Editing a nanobody against a Sodalis ankyrin repeat protein

Let us begin with a tyrosine, the only one in our target sequence, sitting in a helix near the end of the chain. The target was an ankyrin repeat domain-containing protein from Sodalis, possibly just one domain of it. The site ran from that tyrosine across neighbouring helices and loops.

Here is the target: MTIQILLNHNDIDINRGDQLGFTPLMRAAQGNHHAAIAELLTHPAIAINLRNISGMSALSLAVERGHTEAVQQLLSVAGVTIQQRDNAGRTPLTLAQHGRHPRIAALLERYAADAAVPR

And here is the starting binder, a nanobody of 124 residues: DVQLVESGGGLVHPGGSLRLSCAASGRTIRRYGMGWFRQAPGKDREFVAAIRIFLGTTYYADSVQGRFTISRDNDKNSVYLQMNSLKPEDTAVYYCAAAERYIRRMTEEQFDYWGRGTQVTVSS

This is the structural model for those sequences.
């Protein structure tokens, strides 16, 4: 089922998870489908921080797979969280470090530093 | 909520330059898409320039490419529009806008917060 069909129906739940809790955004992020990610992220109802049955978000899945472009897209949205732990206690940063994705680790560290600026 | 205040508008001769500023308050813009739109008298509001603050990626309308530069200053929670080689056709009210969602198509619909605008007049 294509992402385009889902986006054309207002009564379709864009955030509907499958039996493993994978939403369309999670699948697009895991597969580095950057056009699908962009389309989904423009939708006003998109819930970017949902977690599948393993506790992984779309960001966690993109990080685990080393998909730098998908990570950049997800980090371009104001509401994305980078501190969620999956069911194994791993954050996106530890996933990037364990997977040896240094560009992704640097992006996550920069994003965290931007969020921590005191007011 | 993000509040946006534009400044730097004014009267300038053709070929001149102006720098518009958009100061944001309420929230940091570091994770937002920020943009400038303009509306000339009797015309629809049109896209001018945008920047994805986190990545620094910039976008320009064809009519301003090479003449205008959008930039960010995260320390001052601000974006700027440097406008060079100004033409009478650039005369408009310029609006700063901010998007929480991913900006893709550079349309008004993509932006959630808007300033009140600042007038730019390019006249002999």
């Amino acid at each position: 089922m294509t992402i385009q069909i889902l986006l054309n129906h207002n009564d379709i739940d864009i955030n509907r998870g499958d039996q493993l809790g994978f939403t369309p955004l999670m699948r697009a992020a895991q597969g580095n489908h950057h056009a699908a990610i962009a389309e989904l992220l423009t939708h006003p109802a998109i819930a970017i921080n949902l977690r599948n049955i393993s506790g992984m978000s779309a960001l966690s899945l993109a990080v685990e797979r080393g998909h730098t472009e998908a990570v950049q897209q997800l980090l371009s949205v104001a509401g994305v969280t980078i501190q969620q732990r999956d069911n194994a206690g791993r954050t996106p940063l530890t996933l990037a470090q364990h997977g040896r994705h240094p560009r992704i680790a640097a992006l996550l560290e920069r994003y965290a530093a931007d969020a921590a600026v005191p007011r | 909520d993000v509040q946006l205040v534009e400044s730097g508008g004014g009267l300038v001769h053709p070929g001149g330059s102006l720098r518009l500023s958009c100061a944001a308050s309420g929230r940091t813009i570091r994770r937002y898409g920020m943009g400038w739109f303009r509306q000339a008298p009797g015309k629809d509001r049109e896209f001018v320039a945008a920047i994805r603050i986190f990545l620094g990626t910039t976008y320009y309308a064809d009519s301003v490419q090479g003449r205008f530069t959008i930039s960010r200053d995260n320390d001052k929670n601000s974006v700027y529009l440097q406008m060079n080689s100004l033409k009478p056709e650039d005369t408009a009210v310029y609006y700063c806008a901010a998007a929480e969602r991913y900006i893709r198509r550079m349309t008004e619909e993509q932006f959630d917060y808007w300033g009140r605008g600042t007038q730019v007049t390019v006249s002999s």

Residues are numbered sequentially along each chain, not by an antibody scheme. The binder's CDR1 and CDR2 loops met our tyrosine, Tyr111, while CDR3 reached the target's stretch from Ala38 to Pro44. A script chose the edits, and each candidate was built on the best design so far, which I call the template. Every structure and every change in binding was a computed prediction, unconfirmed by measurement.

Candidate 1. Glu100Gly, in CDR3, versus the template: a large predicted advantage to the template. Glu100 had made a backbone-to-backbone hydrogen bond with the target's Ala78, and with glycine the binder could not be placed reliably. Glycine can make that same bond, so the contact alone did not explain the loss.

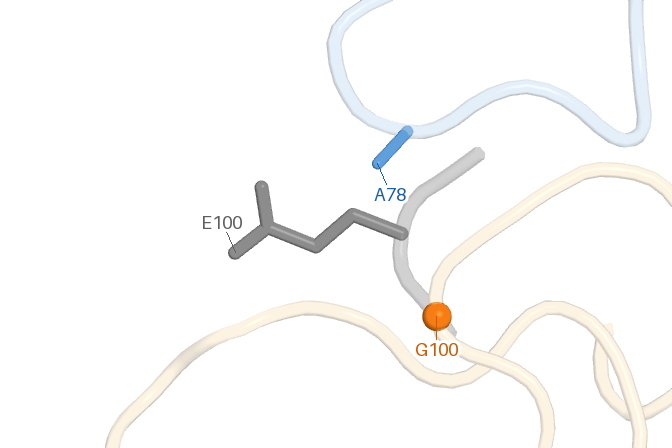
Glu100Gly beside target Ala78, with the old side chain in gray, the new in orange and target residues in blue. Here and below, any dashes link polar atoms that lie close in one sampled model; the text follows the consensus of the predictions, so the two can differ.

Candidate 2. Think of Phe54Tyr + Tyr102Lys as a large downgrade to predicted binding. Phe54, in CDR2, had rested against the target's Leu75, Arg110 and Tyr111, and Tyr102, in CDR3, against its Ala38, Leu41, Gln73 and Ser76. No convincing complex emerged. Added polarity may have suited these partly greasy patches poorly, but neither edit could be blamed individually.

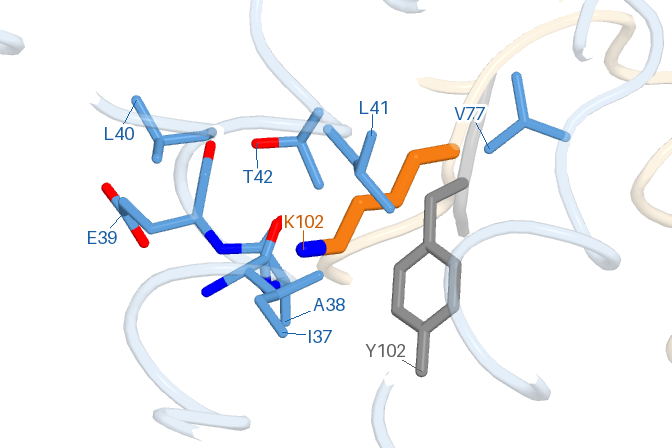
Tyr102Lys, overlaid on the template's pose, with target Ile37 through Thr42 and Val77.

Candidate 3. Given Arg31His, in CDR1, the binder was expected to bind about as before. Arg31 had touched the target's Ala78, Tyr111 and Ala115, and hydrogen-bonded to the tyrosine. Histidine stayed against Ala78 and Tyr111 and added a backbone hydrogen bond with Ala78, perhaps an even trade. The template stayed.

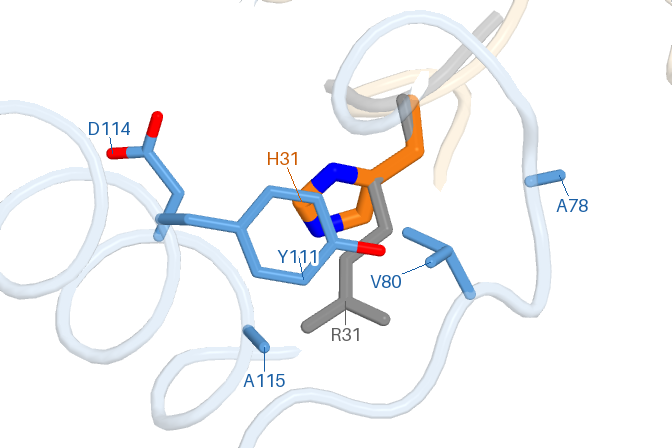
Arg31His among target Ala78, Val80, Tyr111, Asp114 and Ala115.

Candidate 4. Once Arg101Ser was made in CDR3, the binder was predicted to hold far more loosely. Arg101 had hydrogen-bonded to the backbone of the target's Thr42 and leaned on Pro44. Serine was probably too short to do either, and the binder's position became uncertain.

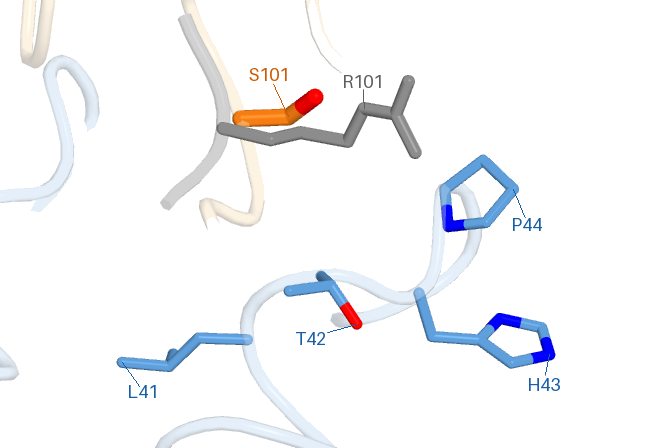
Arg101Ser, overlaid on the template's pose, with target Leu41 through Pro44.

Candidate 5. Arg101Lys left the nanobody a far weaker predicted binder, with no dependable placement. Lysine kept the positive charge, so charge was apparently not enough. The target's Thr42 and Pro44 may have needed arginine's flat guanidinium group, which can both donate hydrogen bonds and lie against a ring.

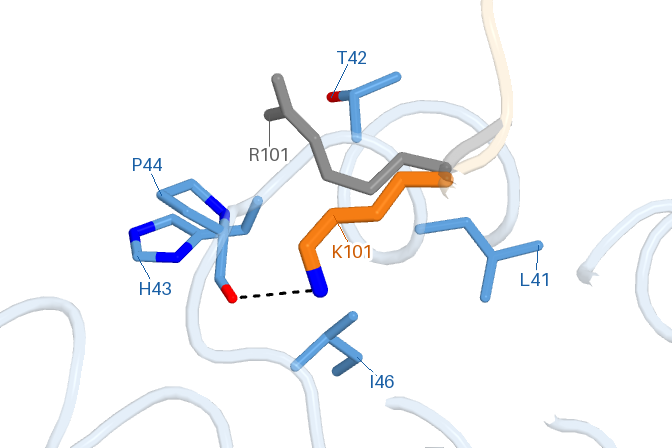
Arg101Lys with target Leu41 through Pro44 and Ile46.

Candidate 6. Gln110Glu, in CDR3, versus the template: predicted advantage to the candidate. Old and new residues alike only grazed the target's Thr42. Elsewhere, the binder's framework Arg72 no longer sat close to the target's Arg110. That may have eased repulsion between positive charges, though the local contacts offered no explanation. This became the template.

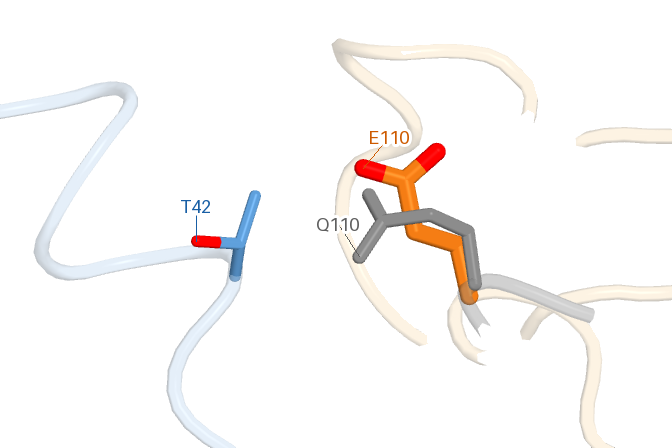
Gln110Glu beside target Thr42.

Candidate 7. Think of Tyr32Trp + Arg101Trp as a steep downgrade to modelled binding. Tyr32, in CDR1, had lain against the target's Ala78, while Arg101 had bonded to its Thr42 backbone. The candidate found no clear seat. Bulky rings may have crowded the interface, although losing Arg101 had already proved costly by itself.

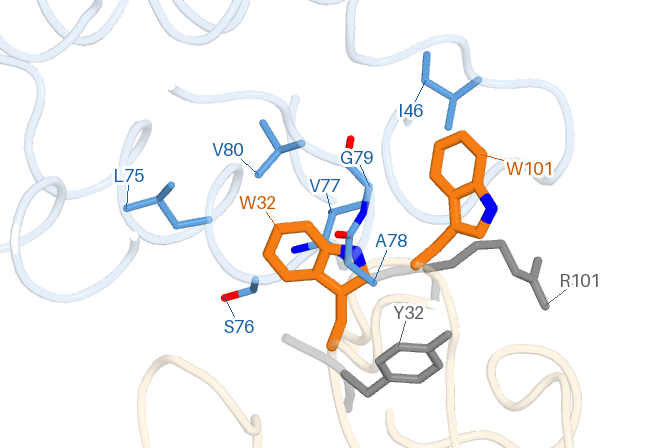
Tyr32Trp + Arg101Trp, overlaid on the template's pose, with target Ile46 and Leu75 through Val80.

Candidate 8. Given Arg31Gly, the binder was expected to bind far worse. The edit removed the side chain that had reached the target's Ala78, Tyr111 and Ala115, and no trustworthy arrangement remained. In this background, presumably, nothing made up for those contacts.

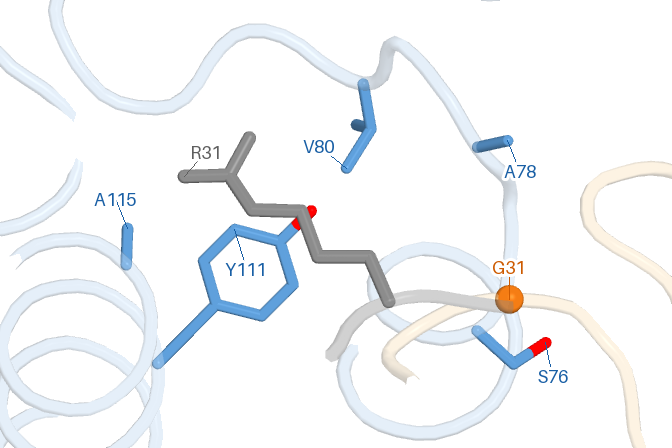
Arg31Gly with target Ser76, Ala78, Val80, Tyr111 and Ala115.

Candidate 9. Once Arg31Gly + Arg104Asn went in, the binder was predicted to hold far more tightly. Gly31 made backbone-to-backbone hydrogen bonds with the target's Val77 and Ala78. Next door, the binder's Arg30 gave up its salt bridge to Asp114 and its contact with Val117, settling against Tyr111 and Ala115. In CDR3, Arg104 had touched the target's Ala38 and Thr42 and paired with Glu39, whereas asparagine kept only Thr42. Since Arg31Gly alone had done so badly, Arg104Asn may have allowed a shift that brought the glycine's backbone close, but it was never tried alone. Both edits were carried forward.

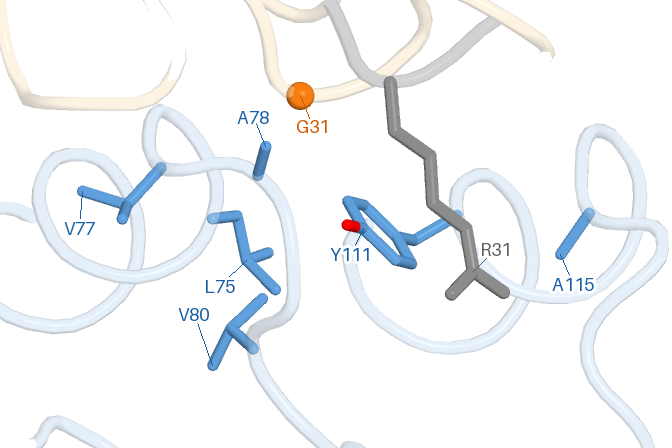
Arg31Gly with target Leu75, Val77, Ala78, Val80, Tyr111 and Ala115.

Candidate 10. Arg30Lys, in CDR1, left the nanobody a much weaker binder in the prediction. Arg30 had hydrogen-bonded to the target's Tyr111 and lain against it, Asp114 and Ala115. Lysine touched only Asp114, and the binder's Gly31 lost its bonds to Val77 and Ala78. Contact with Tyr111 may have been steadying the whole loop.

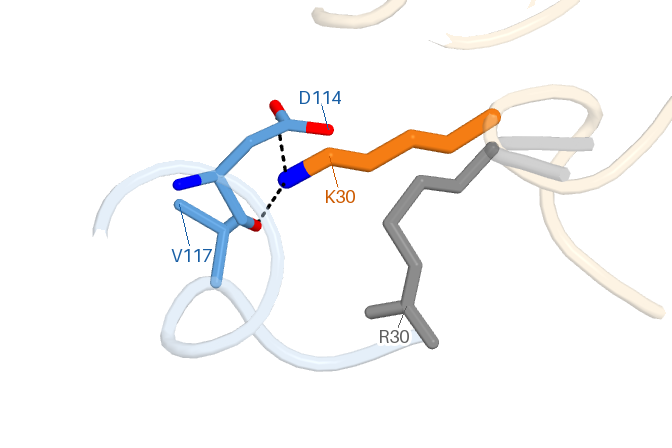
Arg30Lys, with the earlier binder overlaid on the new pose, beside target Asp114 and Val117.

Candidate 11. Phe54Pro + Asn104His versus the template: a large computed advantage to the template. Phe54 had nestled among the target's Leu75, Leu107, Arg110 and Tyr111, with a backbone hydrogen bond to Arg110, and Asn104 had touched Thr42. The new complex was too uncertain to read. Proline removes the aromatic ring and constrains the backbone, a plausible cause, but the histidine may have contributed.

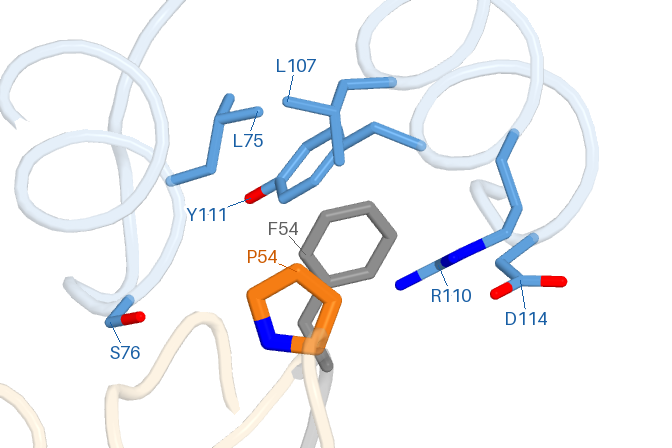
Phe54Pro, overlaid on the template's pose, with target Leu75, Leu107, Arg110 and Tyr111.

Candidate 12. Think of Phe54Asn + Tyr102Trp as a major downgrade to predicted binding. Asparagine offered a small polar group to the target's Leu75 and Leu107. Tryptophan may have been too large where Tyr102 had fitted among the target's Ala38, Leu41, Thr42, Gln73 and Ser76. No reliable complex formed, and the effects could not be separated.

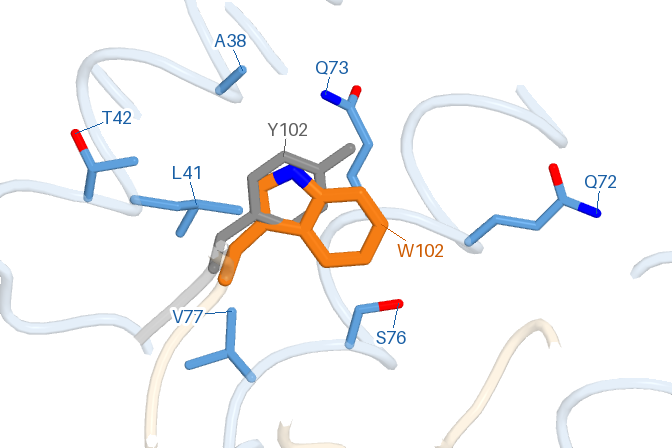
Tyr102Trp, overlaid on the template's pose, with target Ala38, Leu41, Thr42, Gln73 and Ser76.

Candidate 13. Given Arg30Ile, the binder was expected to bind better. Isoleucine gave up arginine's hydrogen bonds but still pressed against the target's Tyr111 and Asp114, and the binder's Gly31 lost its bond to Ala78 while keeping the one to Val77. Recall that lysine had lost Tyr111 altogether. Nonpolar contact with the tyrosine therefore seemed to matter more than charge. This became the template.

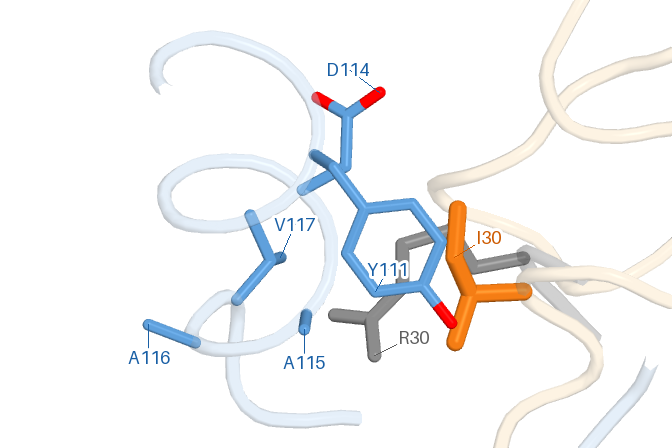
Arg30Ile with target Tyr111 and Asp114 through Val117.

Candidate 14. Once Tyr102Glu was made, the modelled binder held far more loosely. Tyr102 had bridged the target helices carrying Leu41 and Gln73, its backbone hydrogen-bonded to that of Leu41. With glutamate, the binder had no settled position. Trading a broad ring for a charge in that partly nonpolar spot was the likely cost.

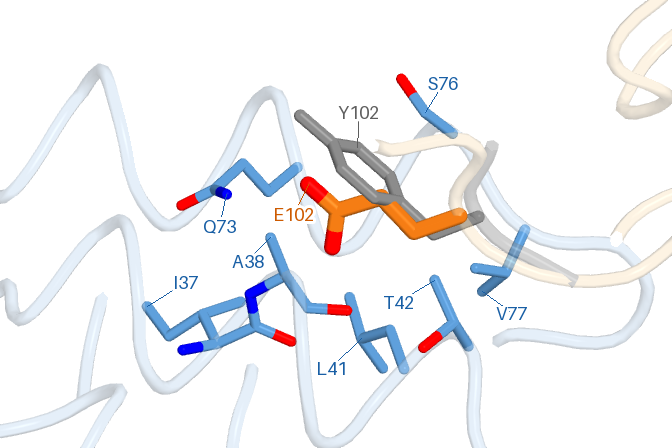
Tyr102Glu, overlaid on the template's pose, with target Ala38, Leu41, Thr42, Gln73 and Ser76.

Candidate 15. Glu100Gly, tried again on the current template, left the nanobody about an equally good predicted binder. Glycine kept the backbone bond to the target's Ala78 but no longer packed against it. The binder's Lys76 gained a salt bridge to Asp114 and its Tyr102 reached Val77, while its Arg101 stopped leaning on Thr42. The intervening edits had apparently made glycine tolerable. The template kept Glu100.

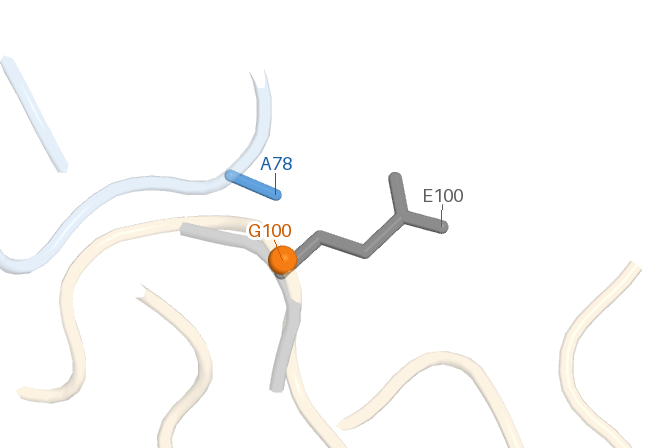
Glu100Gly beside target Ala78.

Candidate 16. Arg27Lys, in CDR1, versus the template: roughly a tie in predicted binding. Arginine had made no lasting contact, and lysine merely brushed the target's Arg119, so the position probably lay too far out to matter much. The template stayed.

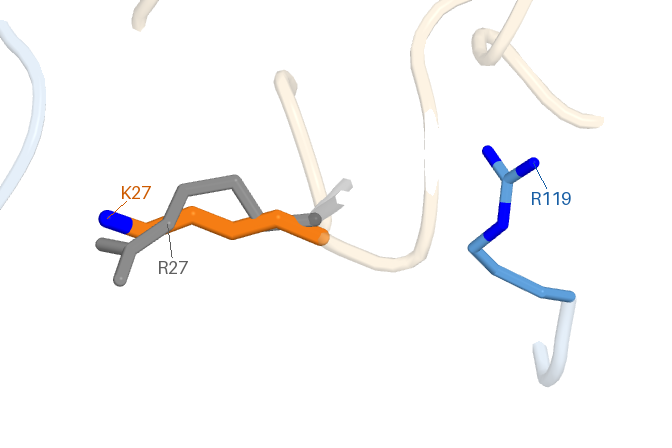
Arg27Lys beside target Arg119.

The best design, then, was candidate 13, carrying Arg30Ile + Arg31Gly + Arg104Asn + Gln110Glu. It was predicted to bind far better than the start, with a confidently modelled interface.

Here is its sequence: DVQLVESGGGLVHPGGSLRLSCAASGRTIIGYGMGWFRQAPGKDREFVAAIRIFLGTTYYADSVQGRFTISRDNDKNSVYLQMNSLKPEDTAVYYCAAAERYINRMTEEEFDYWGRGTQVTVSS

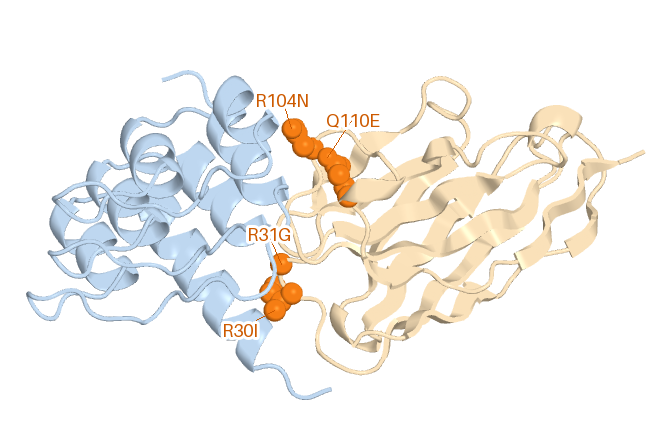
The whole final complex, with the target pale blue, the binder pale orange and side chains that differ from the start as orange spheres.

So what did this target want? In CDR1, the predictions favored a nonpolar Ile30 against the target's Tyr111, and Gly31 bonded backbone to backbone with its Val77, provided Asn104 came too. In CDR3, they favored Arg101 at the target's Thr42 and Pro44, the ring of Tyr102 between helices and, for less clear reasons, Glu110. The binder's Asn104 and Arg105 offered the target's Glu39 a hydrogen bond and a salt bridge, though Arg105 was never varied. Phe54, in CDR2, covered the patch around the target's Leu75 and Leu107 and seemed worth keeping, although it was never edited alone.

The predictions argued against lysine at binder position 30, replacing Arg101 even with another positive residue, and putting a charge at 102. They also argued against judging a glycine out of context, since at both 31 and 100 its effect depended on the rest of the binder.